Interviewer: The starting design is a 93-residue minibinder against PTS mannose/fructose/sorbose transporter subunit IIB from Bacillales.

Target: MIKLVRIDDRLIHGQVAFAWSKQLDVNCILVANNAVIQDELKKMTLNLAKPPGVKLILLSVNDAIAFLSSEESAKYSILVLVDNAADSLQLAEGVEEIKSINVGGMRMAKGKRMISSAVAVDEADINVFQSLLQIGVEVEVRQVPTEKKKPISELLA

Starting design: MKRELIEYEKSVVDGAIDYAKKLNREHPVPGLDELLEKLRKFIRARLEGSEGGFDEEDYEALAESIRRFLEENPNLPPEVRRVLGQFLDFFAP

Backbone model:
């Protein structure tokens, strides 16, 4: 069962990953990322950062779609992580059950502007969020589980 | 966890640090080798499950050292910048 699909450009970090895994009562974190599957250093640091007692699965975006559509994934309570907005759209297009995307962290970079304390966006990000909204997927901003949802549309205006 | 996995992961961090130090010998940056060795020592201890002697303040201090180093040195070789960035992601709160 998919408990949350979250954009976090650090993927798994600190107390944020722990807080989400506990609040959602997940036993599995699925990282969907095309670069990580070929990056042994990043795999190692993600394994070190995962909450105790939680299974970590690292897959390409396409393999994550296949896994999330499979009967095997039904055994798990899953937090799905991507590190960018475009990959969240690809997941939502491939997995019908995905009806909500949490925007948790997108760091400031050249060409971006802050829309919340933890989220910076450029035009490509905005177009992706609009595409998600057009296919009926909620896009909401929360850094930590105890925050109230803020629809992305309120922050983009 | 299996001893073989731990030894493999040690070899991963050693390889990344050694390569970054090799690149540093071509265009030395003051303090980079020392930072890289601090990172190696911490990660290897973490892989062994030996977190004694390192607390939350040590994590924050390492993250700040990395952040400051990246800001002060915009022309680092791309692989050095990548390695430091991945450790920053790990150590930062």
């Amino acid at each position: 069962m998919i408990k949350l699909v979250r954009i976090d450009d650090r993927l798994i970090h600190g107390q944020v990953a722990f807080a989400w895994s506990k609040q959602l009562d997940v036993n599995c974190i699925l990282v969907a990322n095309n670069a990580v599957i070929q990056d042994e250093l990043k795999k190692m640091t993600l394994n070190l950062a995962k909450p105790p007692g939680v299974k970590l699965i690292l897959l390409s975006v396409n393999d994550a779609i296949a896994f999330l559509s499979s009967e095997e994934s039904a055994k798990y309570s899953i937090l799905v992580l991507v590190d960018n907005a475009a990959d969240s759209l690809q997941l939502a297009e491939g997995v019908e059950e995905i009806k909500s995307i949490n925007v948790g962290g997108m760091r400031m970079a050249k060409g971006k502007r802050m829309i919340s304390s933890a989220v910076a966006v450029d035009e490509a990000d905005i177009n992706v969020f609009q595409s998600l909204l057009q296919i009926g997927v909620e896009v909401e901003v929360r850094q930590v589980p105890t925050e109230k949802k803020k629809p992305i549309s309120e922050l983009l205006a | 966890m299996k001893r073989e996995l731990i030894e493999y992961e040690k070899s991963v961090v050693d390889g990344a640090i050694d390569y970054a130090k090799k690149l540093n010998r071509e265009h030395p940056v003051p303090g980079l080798d020392e930072l890289l060795e601090k990172l190696r020592k911490f990660i290897r201890a973490r892989l062994e499950g030996s977190e004694g002697g390192f607390d939350e303040e040590d994590y924050e201090a390492l993250a700040e050292s990395i952040r400051r180093f990246l800001e002060e040195n915009p022309n680092l070789p791309p692989e050095v910048r990548r390695v430091l960035g991945q450790f920053l992601d790990f150590f930062a709160p």

How does it sit?

Designer: Every structure and binding outcome here is computed, not measured. The binder's first, second and fourth helices cover a greasy helical patch formed by target L41, M44 and L48. At its edge, binder R82 pairs with target D39, and binder D89 with target K42 and R107. The backbone of the binder's tail hydrogen-bonds to target R10.

Interviewer: Should I worry that the binder mutations Y8F, E9Q and V83Q might wreck binding?

Designer: Yes, binding is predicted to worsen greatly, with no reliable placement on the target. In helix 1, Y8F removes the hydroxyl that bonds to target E40, and E9Q neutralizes a side chain lying against target M44. In helix 4, V83Q puts a polar amide where valine meets target L41. Any of these could contribute.

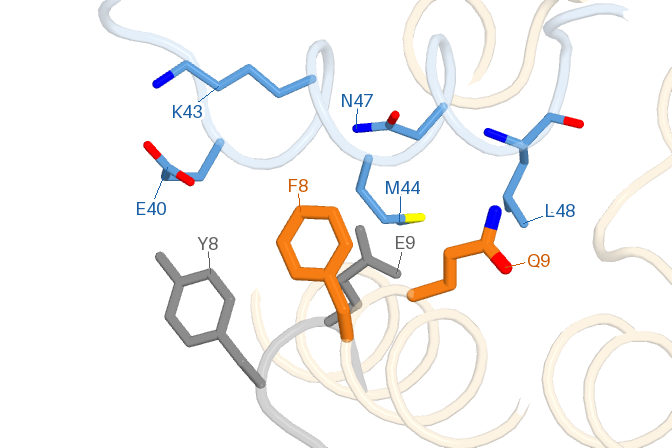
Y8F and E9Q overlaid on the earlier pose, with old side chains gray, new ones orange, and target residues including E40 and M44 blue. Each close-up shows one of several predicted models, with close polar atoms joined by dashes; the text follows the consensus of the predictions, so the two can differ.

Interviewer: After V12A and F90L, how well does it bind?

Designer: Probably far less well than the start, and its position becomes uncertain. Binder V12 rests on target E40 and L41, while binder F90 covers target T45, L48 and A49. Both replacements are smaller, so they may leave gaps in the interface.

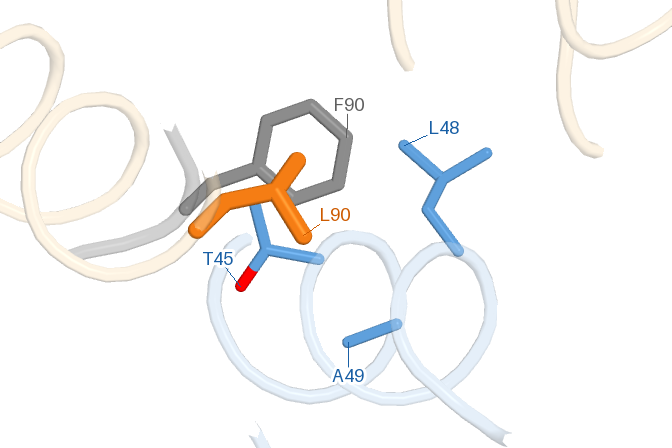
F90L beside target T45, L48 and A49.

Interviewer: Sort R46Y with V83I: stronger binder, weaker binder or no change?

Designer: Much weaker, by prediction, with no dependable pose. Binder R46, in helix 2, lies along target L48 and hydrogen-bonds to its backbone, a combination a rigid tyrosine may struggle to reproduce. Isoleucine also adds bulk where binder V83 meets target L41.

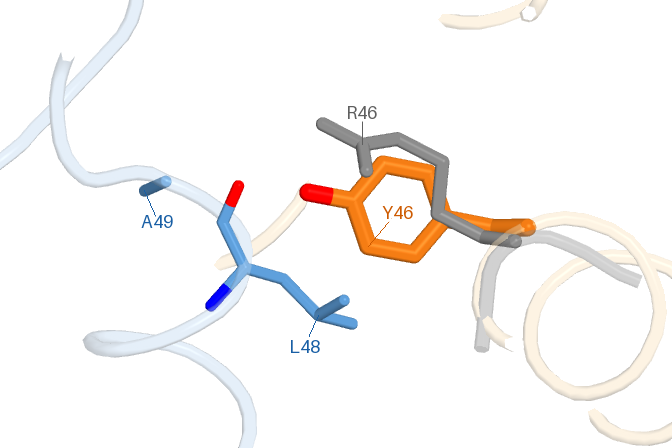
R46Y overlaid on the earlier pose, near target L48 and A49.

Interviewer: Are Q86H and D89W cause for concern?

Designer: Yes, predicted binding falls sharply, and no clear complex emerges. Tryptophan cannot make binder D89's salt bridges to target K42 and R107. Histidine may also miss binder Q86's hydrogen bonds to target D39 and the backbone of target K42.

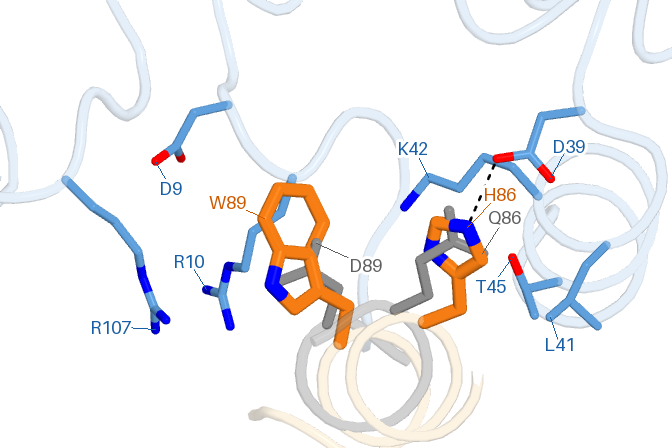
D89W and Q86H with target R10, D39, K42 and R107.

Interviewer: How does it bind with Y8F, R46L and L47Y?

Designer: Probably much more weakly, with its placement unresolved. The first two mutations remove the groups that hydrogen-bond to target E40 and the target L48 backbone. L47Y puts a large ring where leucine fits against target M44 and L48, possibly crowding them.

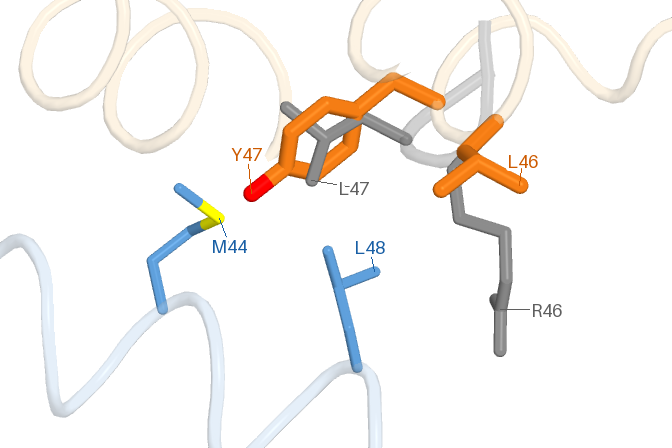
L47Y and R46L overlaid on the earlier pose, by target M44 and L48.

Interviewer: Stronger, weaker or unchanged for V12I, R46E and A92P?

Designer: Far weaker in the prediction, which offers no trustworthy pose. Glutamate cannot donate arginine's hydrogen bond to the target L48 backbone. V12I adds bulk against target E40 and L41, and proline restricts the tail where it meets target R10. Their effects can't be separated.

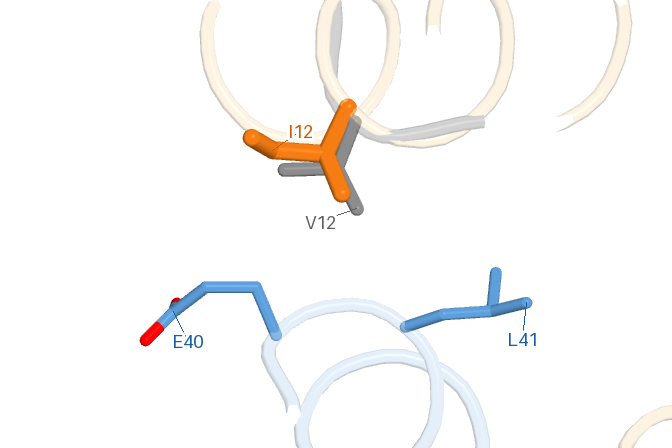
V12I overlaid on the earlier pose, against target E40 and L41.

Interviewer: Should I be nervous about R46L with V83F?

Designer: Yes, binding is expected to suffer badly, and the docking is uncertain. Leucine is greasy enough for target L48, but its side chain cannot bond to that residue's backbone. Phenylalanine may be too large for valine's place against target L41.

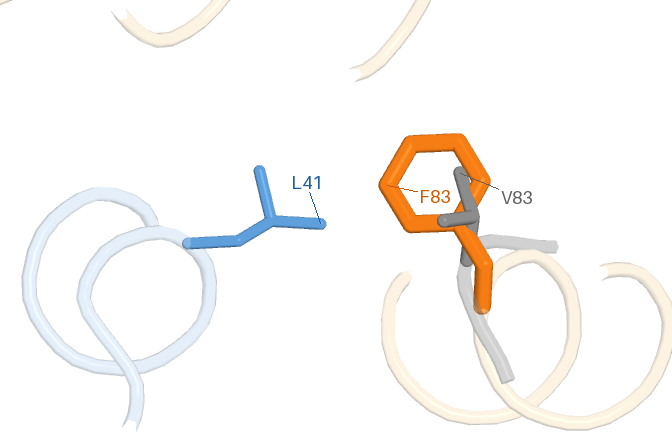
V83F overlaid on the earlier pose, next to target L41.

Interviewer: Where do I43A and Q86F leave binding?

Designer: Probably far below the start, without a settled pose. Alanine lacks the reach of binder I43 toward target M44 and L48. Phenylalanine gives up binder Q86's hydrogen bonds, and its broad ring may fit poorly beside target L41 and K42.

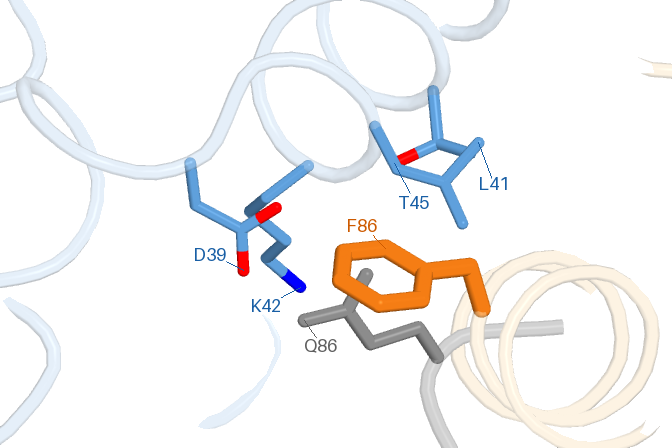
Q86F among target D39, L41, K42 and T45.

Interviewer: Which bin for R46Y, V83I and F87Q: stronger, weaker or unchanged?

Designer: Predicted much weaker, again with no reliable placement. Binder F87 only grazes target L41 and T45, and glutamine makes that spot polar. The other two mutations already fare badly without it, so this says little about F87Q itself.

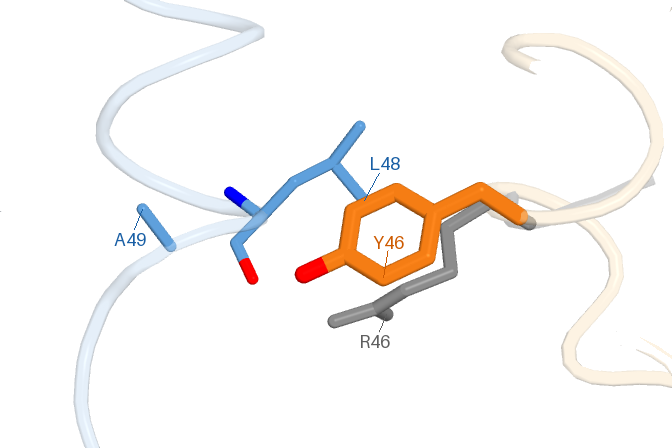
R46Y superimposed on the earlier pose, with target L48 and A49.

Interviewer: Could L47V and A92W hurt binding?

Designer: Yes, it is predicted to worsen, and the binder sits differently. The shorter valine loses leucine's steady contact with target M44 and L48. Binder W92 keeps the backbone bond to target R10 and also leans on target R10 and R107, but that apparently doesn't compensate.

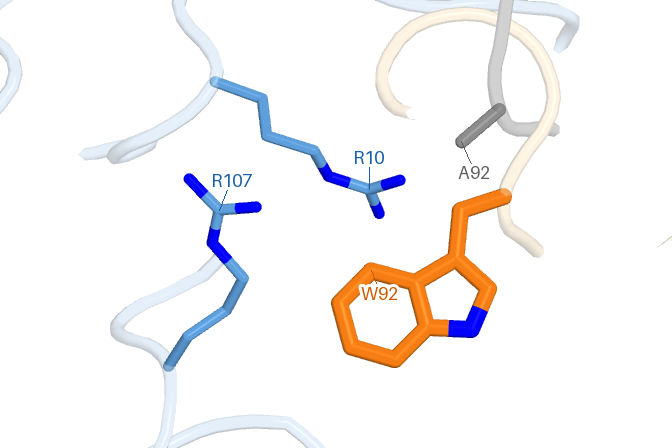
A92W beside target R10 and R107.

Interviewer: After Y8M, I43Q and F90L, how well does it hold on?

Designer: Probably far less well, and no convincing pose remains. Methionine lacks tyrosine's hydroxyl for target E40, glutamine brings polarity to target M44 and L48, and leucine offers less surface to target T45, L48 and A49. F90L recurs here, though again with other mutations.

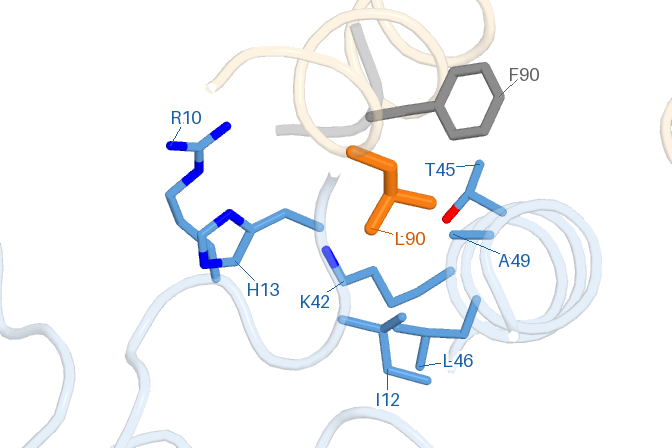
F90L with nearby target residues, including K42, T45 and A49.

Interviewer: How would you sort L23A, D58N and R67K?

Designer: As a much weaker binder, by prediction, in a different pose. Binder position 23 is in helix 1 and the others are in helix 3. None steadily touches the target before or after, so the contacts don't explain this. An effect on the binder's own fold is possible. The start is still the best design so far.

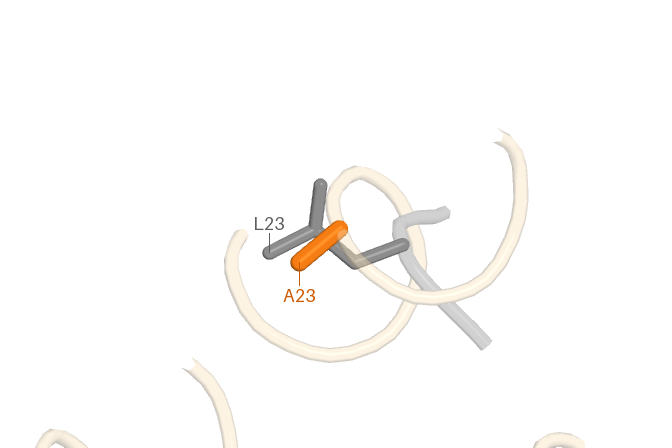
L23A with the old binder laid onto the new pose and no target residue close enough to draw.

Interviewer: Should I worry about V13L and Q86I?

Designer: No, they are predicted to enhance binding. Binder I86 gives up glutamine's hydrogen bonds but lies against target L41, K42 and now T45. Its neighbor F87 also settles onto target L41 and T45. Binder L13 only brushes target L41 and M44, whereas valine rested on the latter. Better nonpolar packing along helix 4 is a plausible reason, though neither mutation is isolated. Both carry forward in the best design so far.

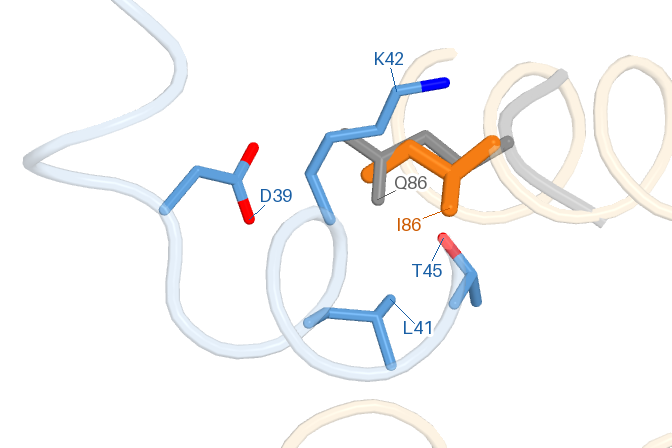
Q86I among target D39, L41, K42 and T45.

Interviewer: Add Y8K, I43L and L47I to that. How well does it bind?

Designer: Probably better than before. Binder K8 loses tyrosine's hydrogen bond and hardly reaches target E40, although their opposite charges may help. Binder L43 just skims target L48, having let go of target M44, while binder I47 keeps contact with both. These lighter contacts don't explain the gain. All three mutations join the best design so far.

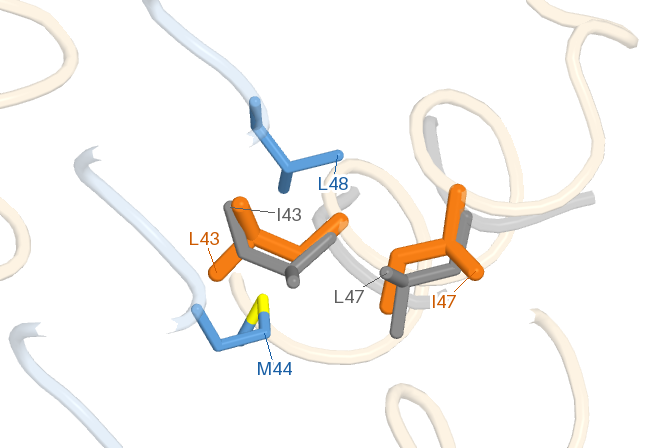
L47I and I43L with target M44 and L48.

Interviewer: Against that design, are E9F, R25K and R46K stronger, weaker or no change?

Designer: Much weaker, as modelled, with no secure placement. Binder E9 by now hydrogen-bonds to target N47 while resting on target M44, and phenylalanine cannot make that bond. Lysine keeps binder R46's charge but perhaps not its fit to the target L48 backbone. Binder R25 has no steady contact to lose.

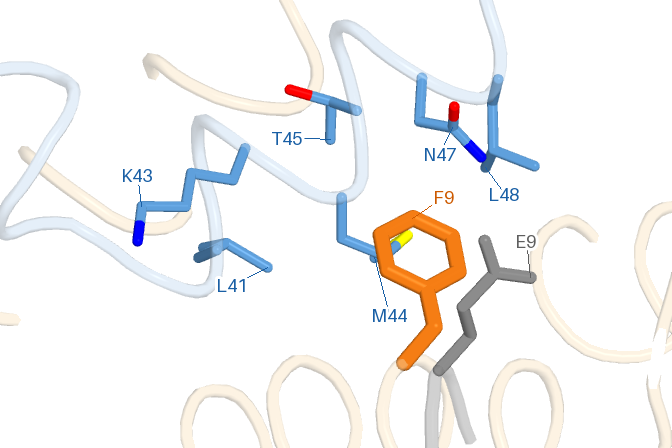
E9F overlaid on the earlier pose, near target M44, N47 and L48.

Interviewer: Might K2S with E9F spoil binding?

Designer: Yes, a large drop is predicted, and the pose is unreliable. Binder K2 makes no lasting target contact, so suspicion falls mainly on E9F, which trades the bond to target N47 for a bulky ring. An indirect effect of K2S remains possible.

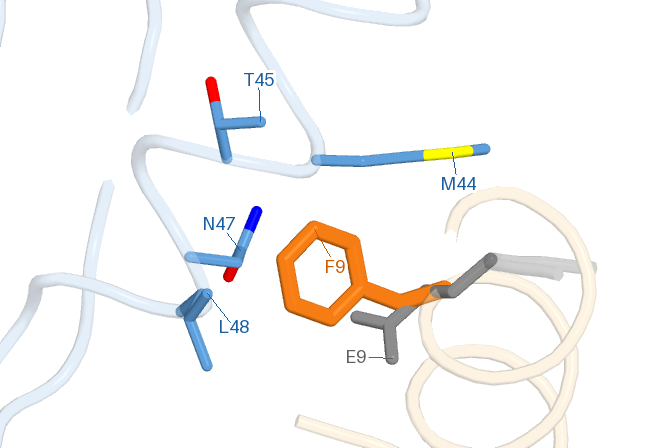
E9F beside target M44, T45, N47 and L48.

Interviewer: How is binding after E9F, V12S and L13F?

Designer: Probably far poorer than in the best design so far, with no well-defined complex. Besides the lost bond to target N47, serine puts a small polar group where valine covers target E40 and L41. Binder L13 now rests against target M44, where phenylalanine may be too bulky.

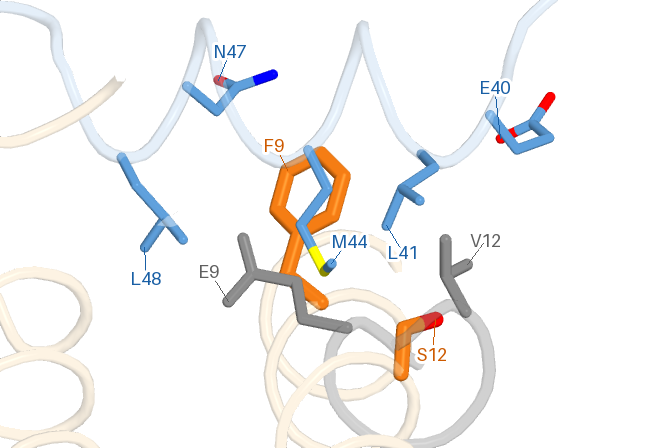
E9F and V12S with target E40, L41, M44 and N47.

Interviewer: Which design is best overall?

Designer: The one carrying Y8K, V13L, I43L, L47I and Q86I. It is predicted to bind far better than the start, with a confidently modelled interface that also includes a hydrogen bond from binder E56 to target Q15.

Its sequence: MKRELIEKEKSVLDGAIDYAKKLNREHPVPGLDELLEKLRKFLRARIEGSEGGFDEEDYEALAESIRRFLEENPNLPPEVRRVLGIFLDFFAP

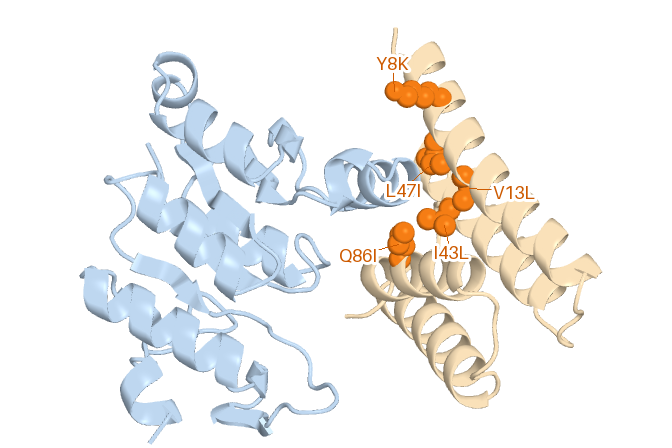
The whole final complex, with the target pale blue, the binder pale orange, and side chains that differ from the start as orange spheres.

Interviewer: So what does this target want from a binder?

Designer: The predictions favor a closely fitted nonpolar face over target L41, M44, T45 and L48. On the binder, that means aliphatic side chains at V12, L13, A16, I47, V83 and I86, with aromatic rings at F87 and F90. Around it, they favor keeping the polar partners: binder E9 for target N47, binder R46 for the target L48 backbone, binder R82 for target D39, binder D89 for target K42 and R107, and the tail's backbone for target R10. The original hydrogen bonds at binder positions 8 and 86 appear dispensable.

They disfavor designs that replace binder R46, V83 or D89, shrink F90, or put rings at positions 9, 47 or 86. Those mutations all come in combinations, so each individual warning is an inference.